The surface that this minibinder covers on the ATP synthase epsilon chain of Campylobacterales is made largely of β-strands, with a few adjoining loops. It mixes exposed nonpolar side chains with polar groups and stretches of accessible backbone.

The target sequence is MLDLKLEIVTPNGLIFSDKVKEVVLPGEEGEFGVLPEHVGLFTLLGAGVIEFTKENSDTDAVVISSGNVTVYKDSIVALVEGAIPLEGKGEGDIAKALDGVRELLKDATDSQSVIASVEARLR

The 78-residue binder starts as MNEYGKRLSLEELIEIVVKAFEELFSEVLGFDKEEVRKLLLEEIYERLKGLNDEERRKELFEFSYYPGFIFNAILAAQ

Predicted starting complex, target first:
Amino acid sequence: MLDLKLEIVTPNGLIFSDKVKEVVLPGEEGEFGVLPEHVGLFTLLGAGVIEFTKENSDTDAVVISSGNVTVYKDSIVALVEGAIPLEGKGEGDIAKALDGVRELLKDATDSQSVIASVEARLR
Amino acid sequence: MNEYGKRLSLEELIEIVVKAFEELFSEVLGFDKEEVRKLLLEEIYERLKGLNDEERRKELFEFSYYPGFIFNAILAAQ
Repeated sequence: MLDLKLEIVTPNGLIFSDKVKEVVLPGEEGEFGVLPEHVGLFTLLGAGVIEFTKENSDTDAVVISSGNVTVYKDSIVALVEGAIPLEGKGEGDIAKALDGVRELLKDATDSQSVIASVEARLR
Repeated sequence: MNEYGKRLSLEELIEIVVKAFEELFSEVLGFDKEEVRKLLLEEIYERLKGLNDEERRKELFEFSYYPGFIFNAILAAQ
């Protein structure tokens, strides 16, 4: 099994850095997936959700406002301006988590569809 | 909304950015890896000159959005 390394980084620091099985990224033209041995690319990310499958097969997600991603071999480096990890957001905190996401995405085009997908994931 | 993750030093951030682009430019476009790294670092530090820490972090990320500029700088050095 080939390792795929995902790093999600903001100007202030590291949001996520570990091995993953696959990643789905919110490209400006739509979501796209990355698996091991993906061809090299650089592209821009819009407001959306970085979804990834951890080594234990659980999925997790990080909401981003905007960014770019560089993919080469088994390395994915997402440099994002703002990010909210969804891991650990439980049923009791859904309204608060959604308020944070709304604030993160307040100036983003198509933010309503992103907020709806985040709500569906948290419920 | 910076309530998550581990704070990184500016040097650590620069290394992440440089490593991501040096791998892409050298392996995909066929440029010499050490030359790519040198040119990336020279361009980054020139852009960060005179800025405070918060401005440097922002400028580094602004630099990362425009690979066409980086690509042109590397080609001009050939």

All structures here come from modelling, and every effect on binding is predicted from them rather than measured.

At the start, the binder's N-terminal loop forms backbone hydrogen bonds with target Asn12 and Leu14. Its first helix lies across target Phe42, Thr70, Tyr72 and Val77, and its third meets target Pro11, Asn68, Leu79 and Glu81. Each variant mutates the best design so far and is compared with it.

The first variant combines Met1Asn, Glu3Tyr and Ser64Thr, and predicted affinity increases. In the loop, Tyr3 packs against target Pro85 and Glu87, where glutamate had no lasting contact. In the third helix, Thr64 keeps a hydrogen bond to target Asn68 and also touches Leu79, as suits a hydroxyl with an added methyl. Position 1 stays unengaged. Either gain could contribute, and all three mutations are carried forward.

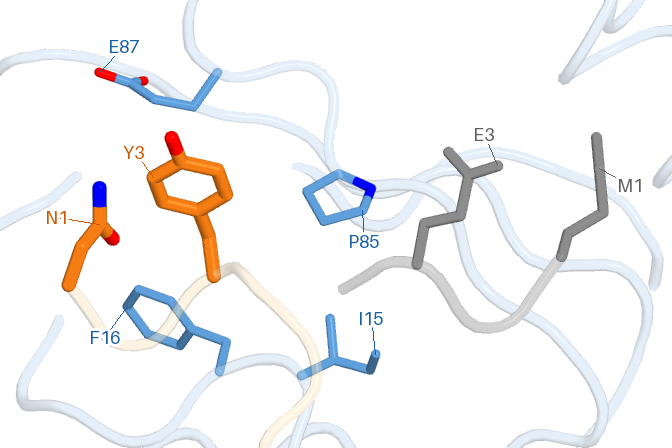
Glu3Tyr and Met1Asn near target Ile15, Phe16, Pro85 and Glu87, with the old binder overlaid on the new pose, old side chains gray, new ones orange and target residues blue. Dashes in these pictures mark polar contacts in a single prediction; the discussion ignores those that don't recur across predictions.

With Lys19Arg, Glu23Arg and Glu62Lys, the binder is predicted to bind more weakly. The first-helix arginines form salt bridges with target Glu7 and Asp74, and Lys62 removes a like-charge approach to target Glu81. However, binder Leu24 loses its packing on target Gly40 and Thr70. Exposed salt bridges compete with water and may not repay that loss.

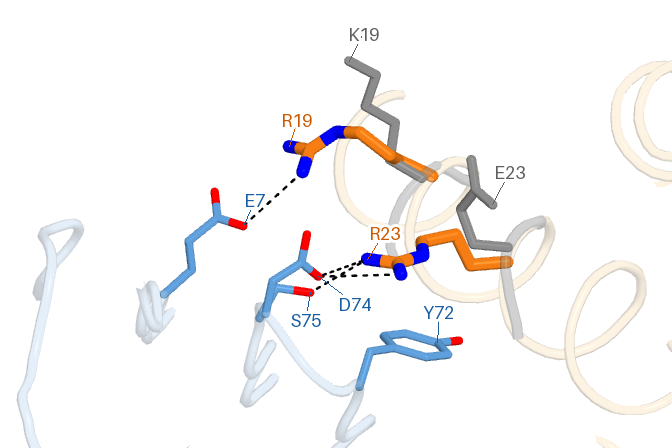
Glu23Arg and Lys19Arg with target Glu7, Tyr72, Asp74 and Ser75.

Asn2Lys, Tyr3Phe and Glu23Arg leave predicted affinity essentially unchanged. Position 2 lets go of target Phe16, the ring at position 3 moves to target Thr10, Asn12, Gly13 and Ile15, and Arg23 pairs with target Asp74. The loop seems to trade one arrangement for another, and the mutations are not kept.

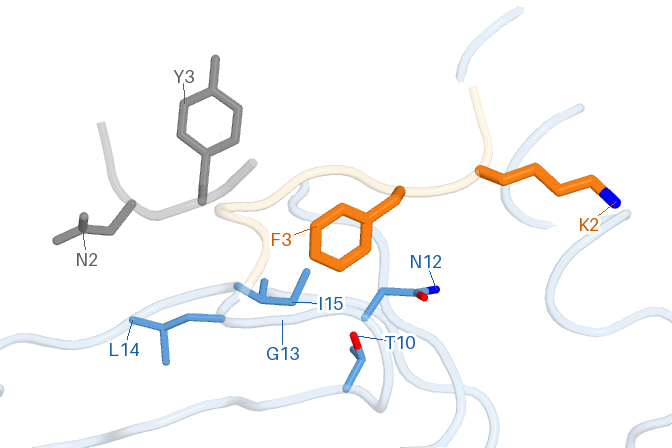
Tyr3Phe and Asn2Lys near target Thr10, Asn12 and Ile15, with the old binder overlaid on the new pose.

The variant carrying Tyr3Gln, Glu27Arg and Tyr65Phe underperforms in silico. Gln3 only grazes the target, and Arg27 brings a positive charge near target Lys73. In the third helix, Phe65 still packs on target Gly67 but lacks the hydroxyl that bonded to its backbone. Any of these could be costly.

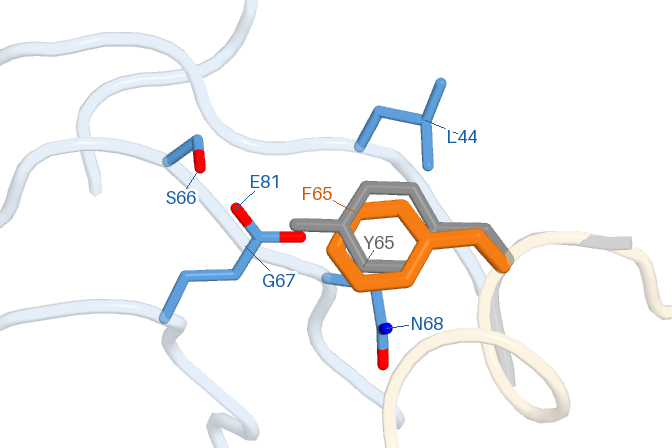
Tyr65Phe with target Leu44, Gly67 and Glu81.

Predicted affinity decreases sharply with Leu13Tyr, Arg57Asp and Tyr65Gly. Tyr13 extends its packing from target Pro11 to Val9 and Thr10, but Asp57 loses arginine's hydrogen bond to the Pro11 backbone. Gly65 gives up both packing and hydrogen bonding at target Gly67, and glycine also tends to destabilize helices.

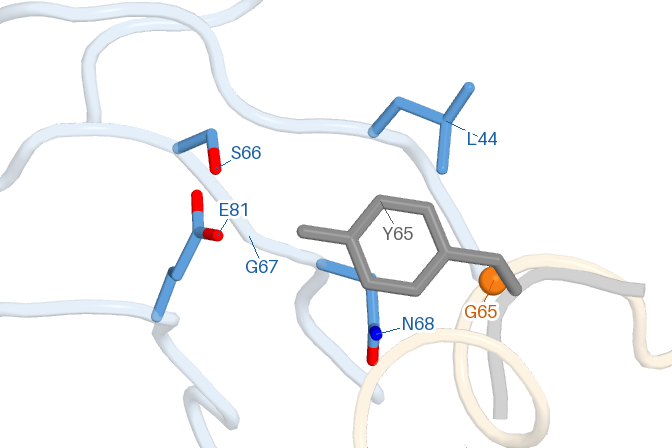
Tyr65Gly with target Leu44, Gly67 and Asn68.

Phe21Trp, Glu27Asp and Thr64Arg give what is expected to be a much weaker binder. Trp21 and Asp27 retain their target partners, Phe42 and Tyr72. Arg64 abandons target Asn68 and Leu79, and neighboring binder Tyr65 loses its hold on target Gly67. A long, charged chain may fit poorly in threonine's place.

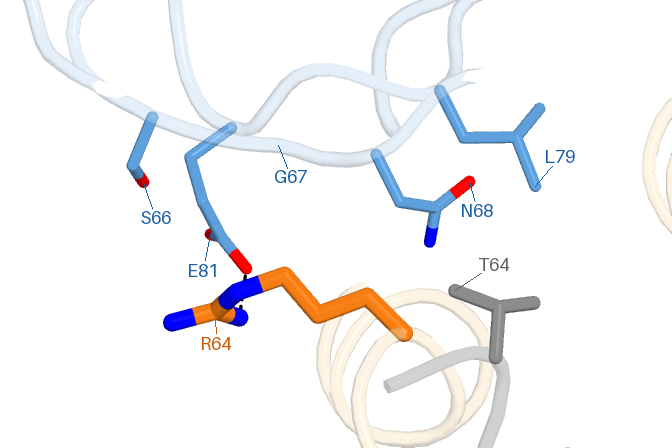
Thr64Arg with target Gly67, Asn68, Leu79 and Glu81.

Changing the first helix through Val17Phe, Glu23Leu and Leu24Arg is computed to be strongly unfavorable. Phe17 hardly reaches the target, while Leu23 adds contact with target Thr70. Arg24 leaves the leucine site at target Gly40, Leu41 and Thr70 for Phe42, which binder Phe21 no longer touches. The arginine may be disrupting a largely nonpolar patch.

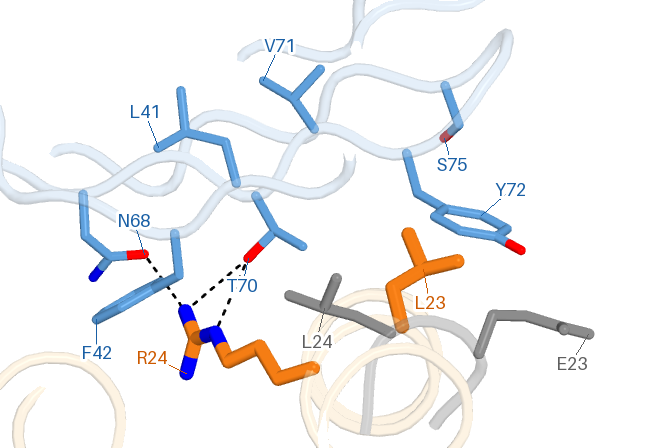
Leu24Arg and Glu23Leu with target Leu41, Phe42, Thr70 and Tyr72.

Arg7Ser, Ala20Ser and Tyr65Leu together are predicted to bind more weakly. Ser7 loses the hydrogen bond to target Asn12, and Leu65 touches target Gly67 without bonding to it. Ser20 keeps alanine's contacts with target Thr70 and Val77 but places a hydroxyl against their methyl groups.

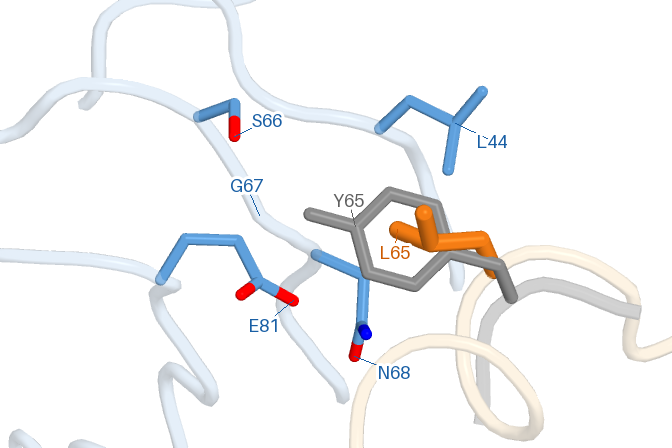
Tyr65Leu with target Leu44, Gly67 and Glu81.

The combination of Glu23Arg, Leu24Glu and Phe61Leu underperforms badly in silico. Arg23 bonds to target Ser75, but Glu24 merely brushes the patch that leucine covered. In the third helix, Leu61 keeps target Pro11, Leu79 and Val80 while falling short of Val9 and Thr10. Both helices thus give up nonpolar packing, a plausible cause.

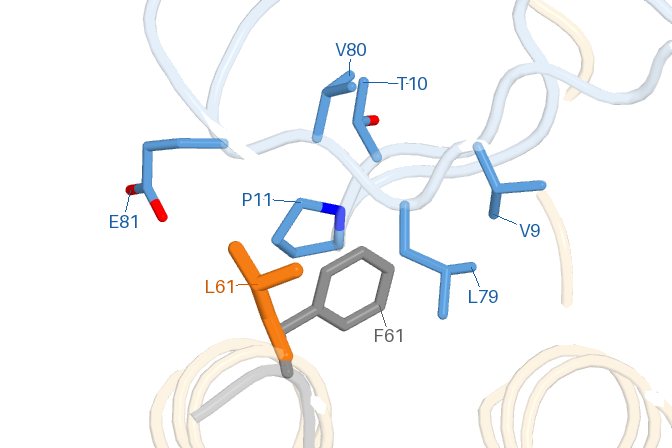
Phe61Leu with target Val9, Thr10, Pro11, Leu79 and Val80.

For Asn2Arg, Leu24Lys and Phe61Ile, predicted affinity decreases. Arg2 leaves target Phe16, and Lys24 finds no stable partner. Ile61 misses target Val9 and Val80, suggesting that a compact branched chain cannot span this site as a flat ring does.

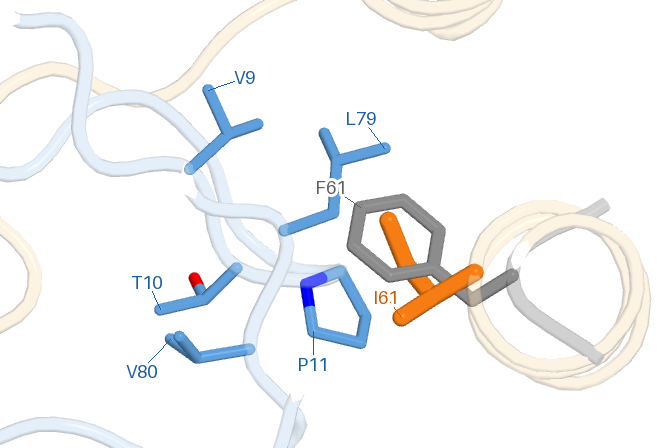
Phe61Ile with target Val9, Thr10, Pro11, Leu79 and Val80.

A variant with Glu23Gln, Leu24Phe and Phe61Lys is predicted to bind far more weakly. Gln23 stays on target Tyr72, and Phe24 exchanges target Gly40 for Phe42. Lys61 forms a salt bridge with target Glu81 but keeps only Pro11 of the ring's former partners, and binder Thr64 loses its bond to target Asn68. An ion pair appears to be a poor substitute for this hydrophobic packing.

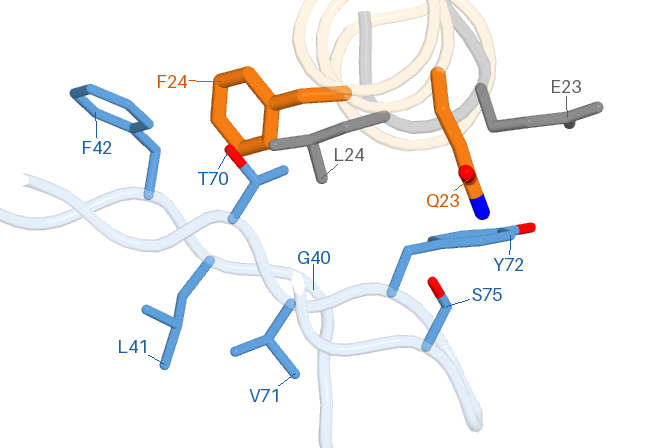
Leu24Phe and Glu23Gln with target Leu41, Phe42, Thr70 and Tyr72.

Arg7Ser, Glu23Gln and Tyr65Leu are computed to be unfavorable. Gln23 preserves the packing on target Tyr72, while the hydrogen bonds to target Asn12 and Gly67 disappear again. The repeated result points toward Arg7Ser or Tyr65Leu without separating them.

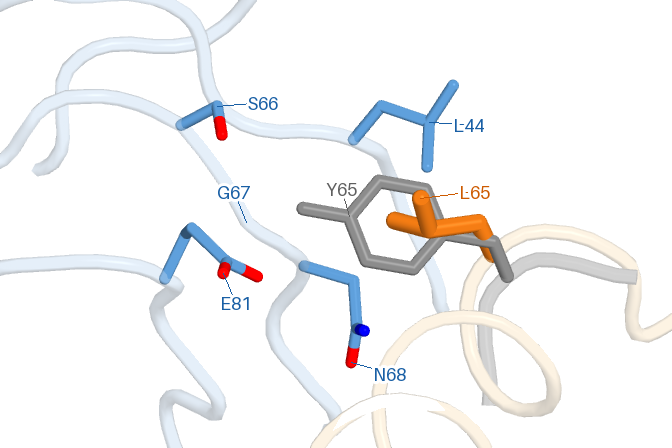
Tyr65Leu beside target Ser66, Gly67 and Asn68.

With Ile16Met, Leu24Ala and Phe61Leu, a weaker binder is expected. Met16 reaches beyond target Val9 to Glu7 and Leu14, and binder Glu23 and Glu27 gain salt bridges with target Lys73. Yet Ala24 touches only target Tyr72, and Leu61 again misses target Val9 and Thr10. The added contacts apparently fail to offset the smaller side chains.

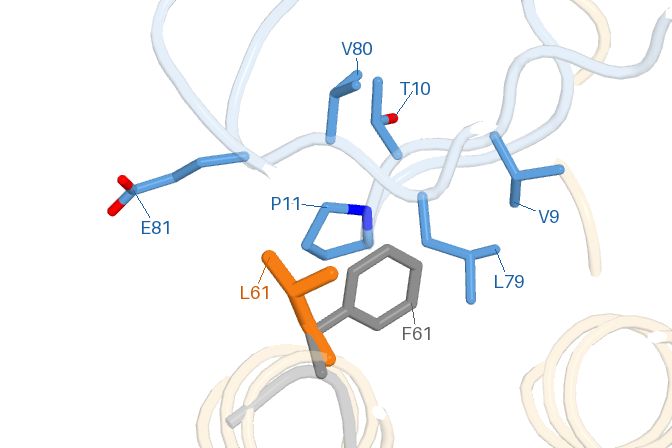
Phe61Leu beside target Val9, Pro11, Leu79 and Glu81.

The variant with Ala20Val, Glu23Arg and Pro67Ala outperforms the best design so far in silico by a wide margin. Val20 offers more nonpolar surface to the same target residues, Thr70 and Val77. Arg23 packs on target Tyr72 despite lying near positively charged Lys73, and binder Leu24 and Val28 also settle on that ring. Position 67 has no steady contact before or after, though replacing proline may relax the third helix. Arg23 accompanied no improvement earlier, which hints at the other two mutations, but none is isolated. All three are retained.

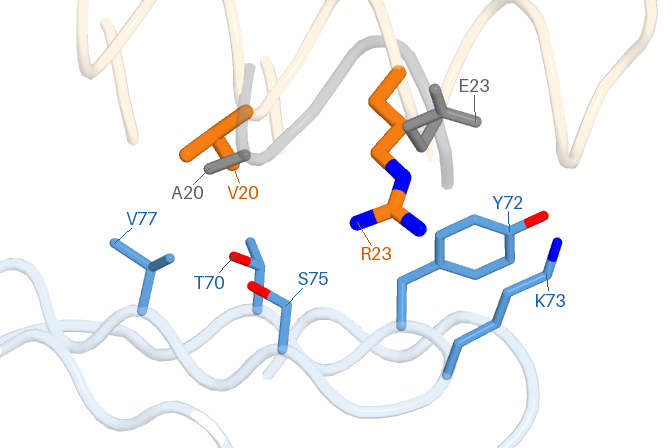
Ala20Val and Glu23Arg with target Thr70, Tyr72, Lys73 and Val77.

Tyr4Ile, Lys6Arg and Glu27Leu make no appreciable difference to predicted affinity. Ile4 packs on target Pro85, giving up tyrosine's contacts with Ile15, Phe16, Asp60 and Glu87. Arg6 keeps the backbone bond to target Leu14, and Leu27 rests on target Tyr72 without glutamate's hydrogen bond. The contacts do not explain why these losses cost so little. The mutations are set aside.

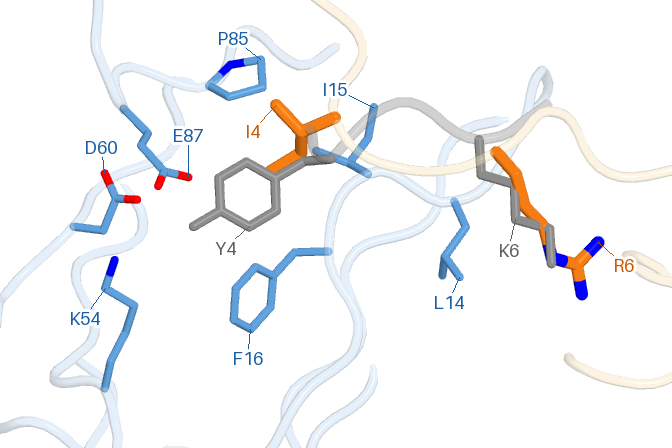
Tyr4Ile and Lys6Arg near target Leu14, Ile15, Asp60 and Pro85.

Predicted affinity decreases with Leu13Tyr, Arg23Tyr and Thr64Leu. Tyr13 spreads over target Val9, Thr10 and Pro11, and Tyr23 stays on target Tyr72. Leu64 retains target Leu79 but cannot hydrogen-bond to Asn68. The binder also shifts and loses loop bonds to target Asn12 and Ile15, perhaps to accommodate the altered side chains.

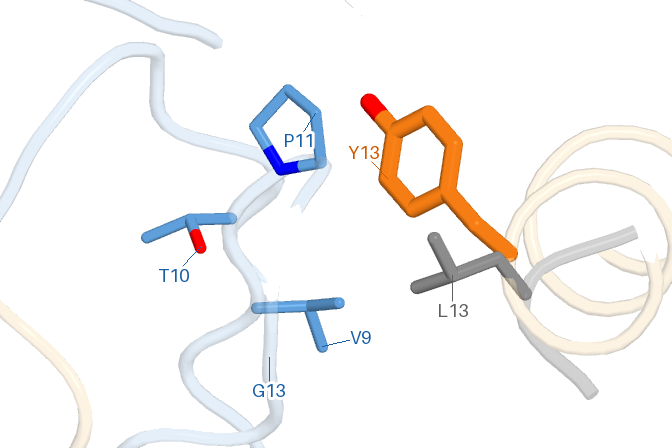
Leu13Tyr with target Val9, Thr10, Pro11 and Gly13.

Tyr3Arg, Arg57His and Thr64Arg are computed to be highly unfavorable. Arg3 is unengaged, and His57 bonds to the backbone of target Pro11 without packing on it. Arg64 trades its hydrogen bond to target Asn68 for one to the Leu79 backbone and a salt bridge with Glu81. Meanwhile, the binder loop loses hydrogen bonds to target Asn12 and Ile15, which may outweigh those gains.

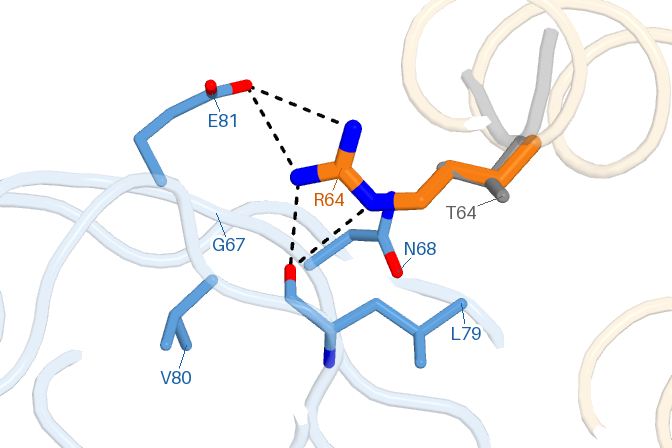
Thr64Arg with target Asn68, Leu79 and Glu81.

The best design overall carries Met1Asn, Glu3Tyr, Ala20Val, Glu23Arg, Ser64Thr and Pro67Ala. It is predicted to bind much more tightly than the starting design, with a confidently modelled interface.

Its sequence is NNYYGKRLSLEELIEIVVKVFERLFSEVLGFDKEEVRKLLLEEIYERLKGLNDEERRKELFEFTYYAGFIFNAILAAQ

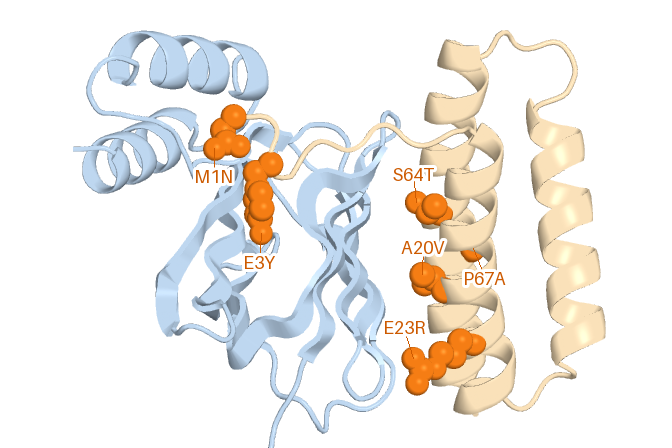
The whole final complex, with the target pale blue, the binder pale orange and side chains that differ from the start as orange spheres.

For this target, the predictions favor nonpolar packing supported by well-placed hydrogen bonds, although each preference is inferred from grouped mutations. On the binder's first helix, they favor valine at 20 against target Thr70 and Val77, phenylalanine at 21 against Phe42, and leucine at 24 against Thr70 and Tyr72. On the third, they favor phenylalanine at 61 spanning target Val9 to Pro11, Leu79 and Val80, a small hydroxyl-bearing threonine at 64 for Asn68, and tyrosine at 65 for the Gly67 backbone. Binder Arg57 bonds to the backbone of target Pro11, and alanine is preferred to proline at 67, at least in this combination. The loop should keep its bonds to target Asn12, Leu14 and Ile15, while binder positions 4, 6, 23 and 27 appear more tolerant. The predictions disfavor charged or smaller residues at binder positions 24 and 61, long side chains at 64, loss of the hydroxyl at 65, and salt bridges gained at the expense of packing.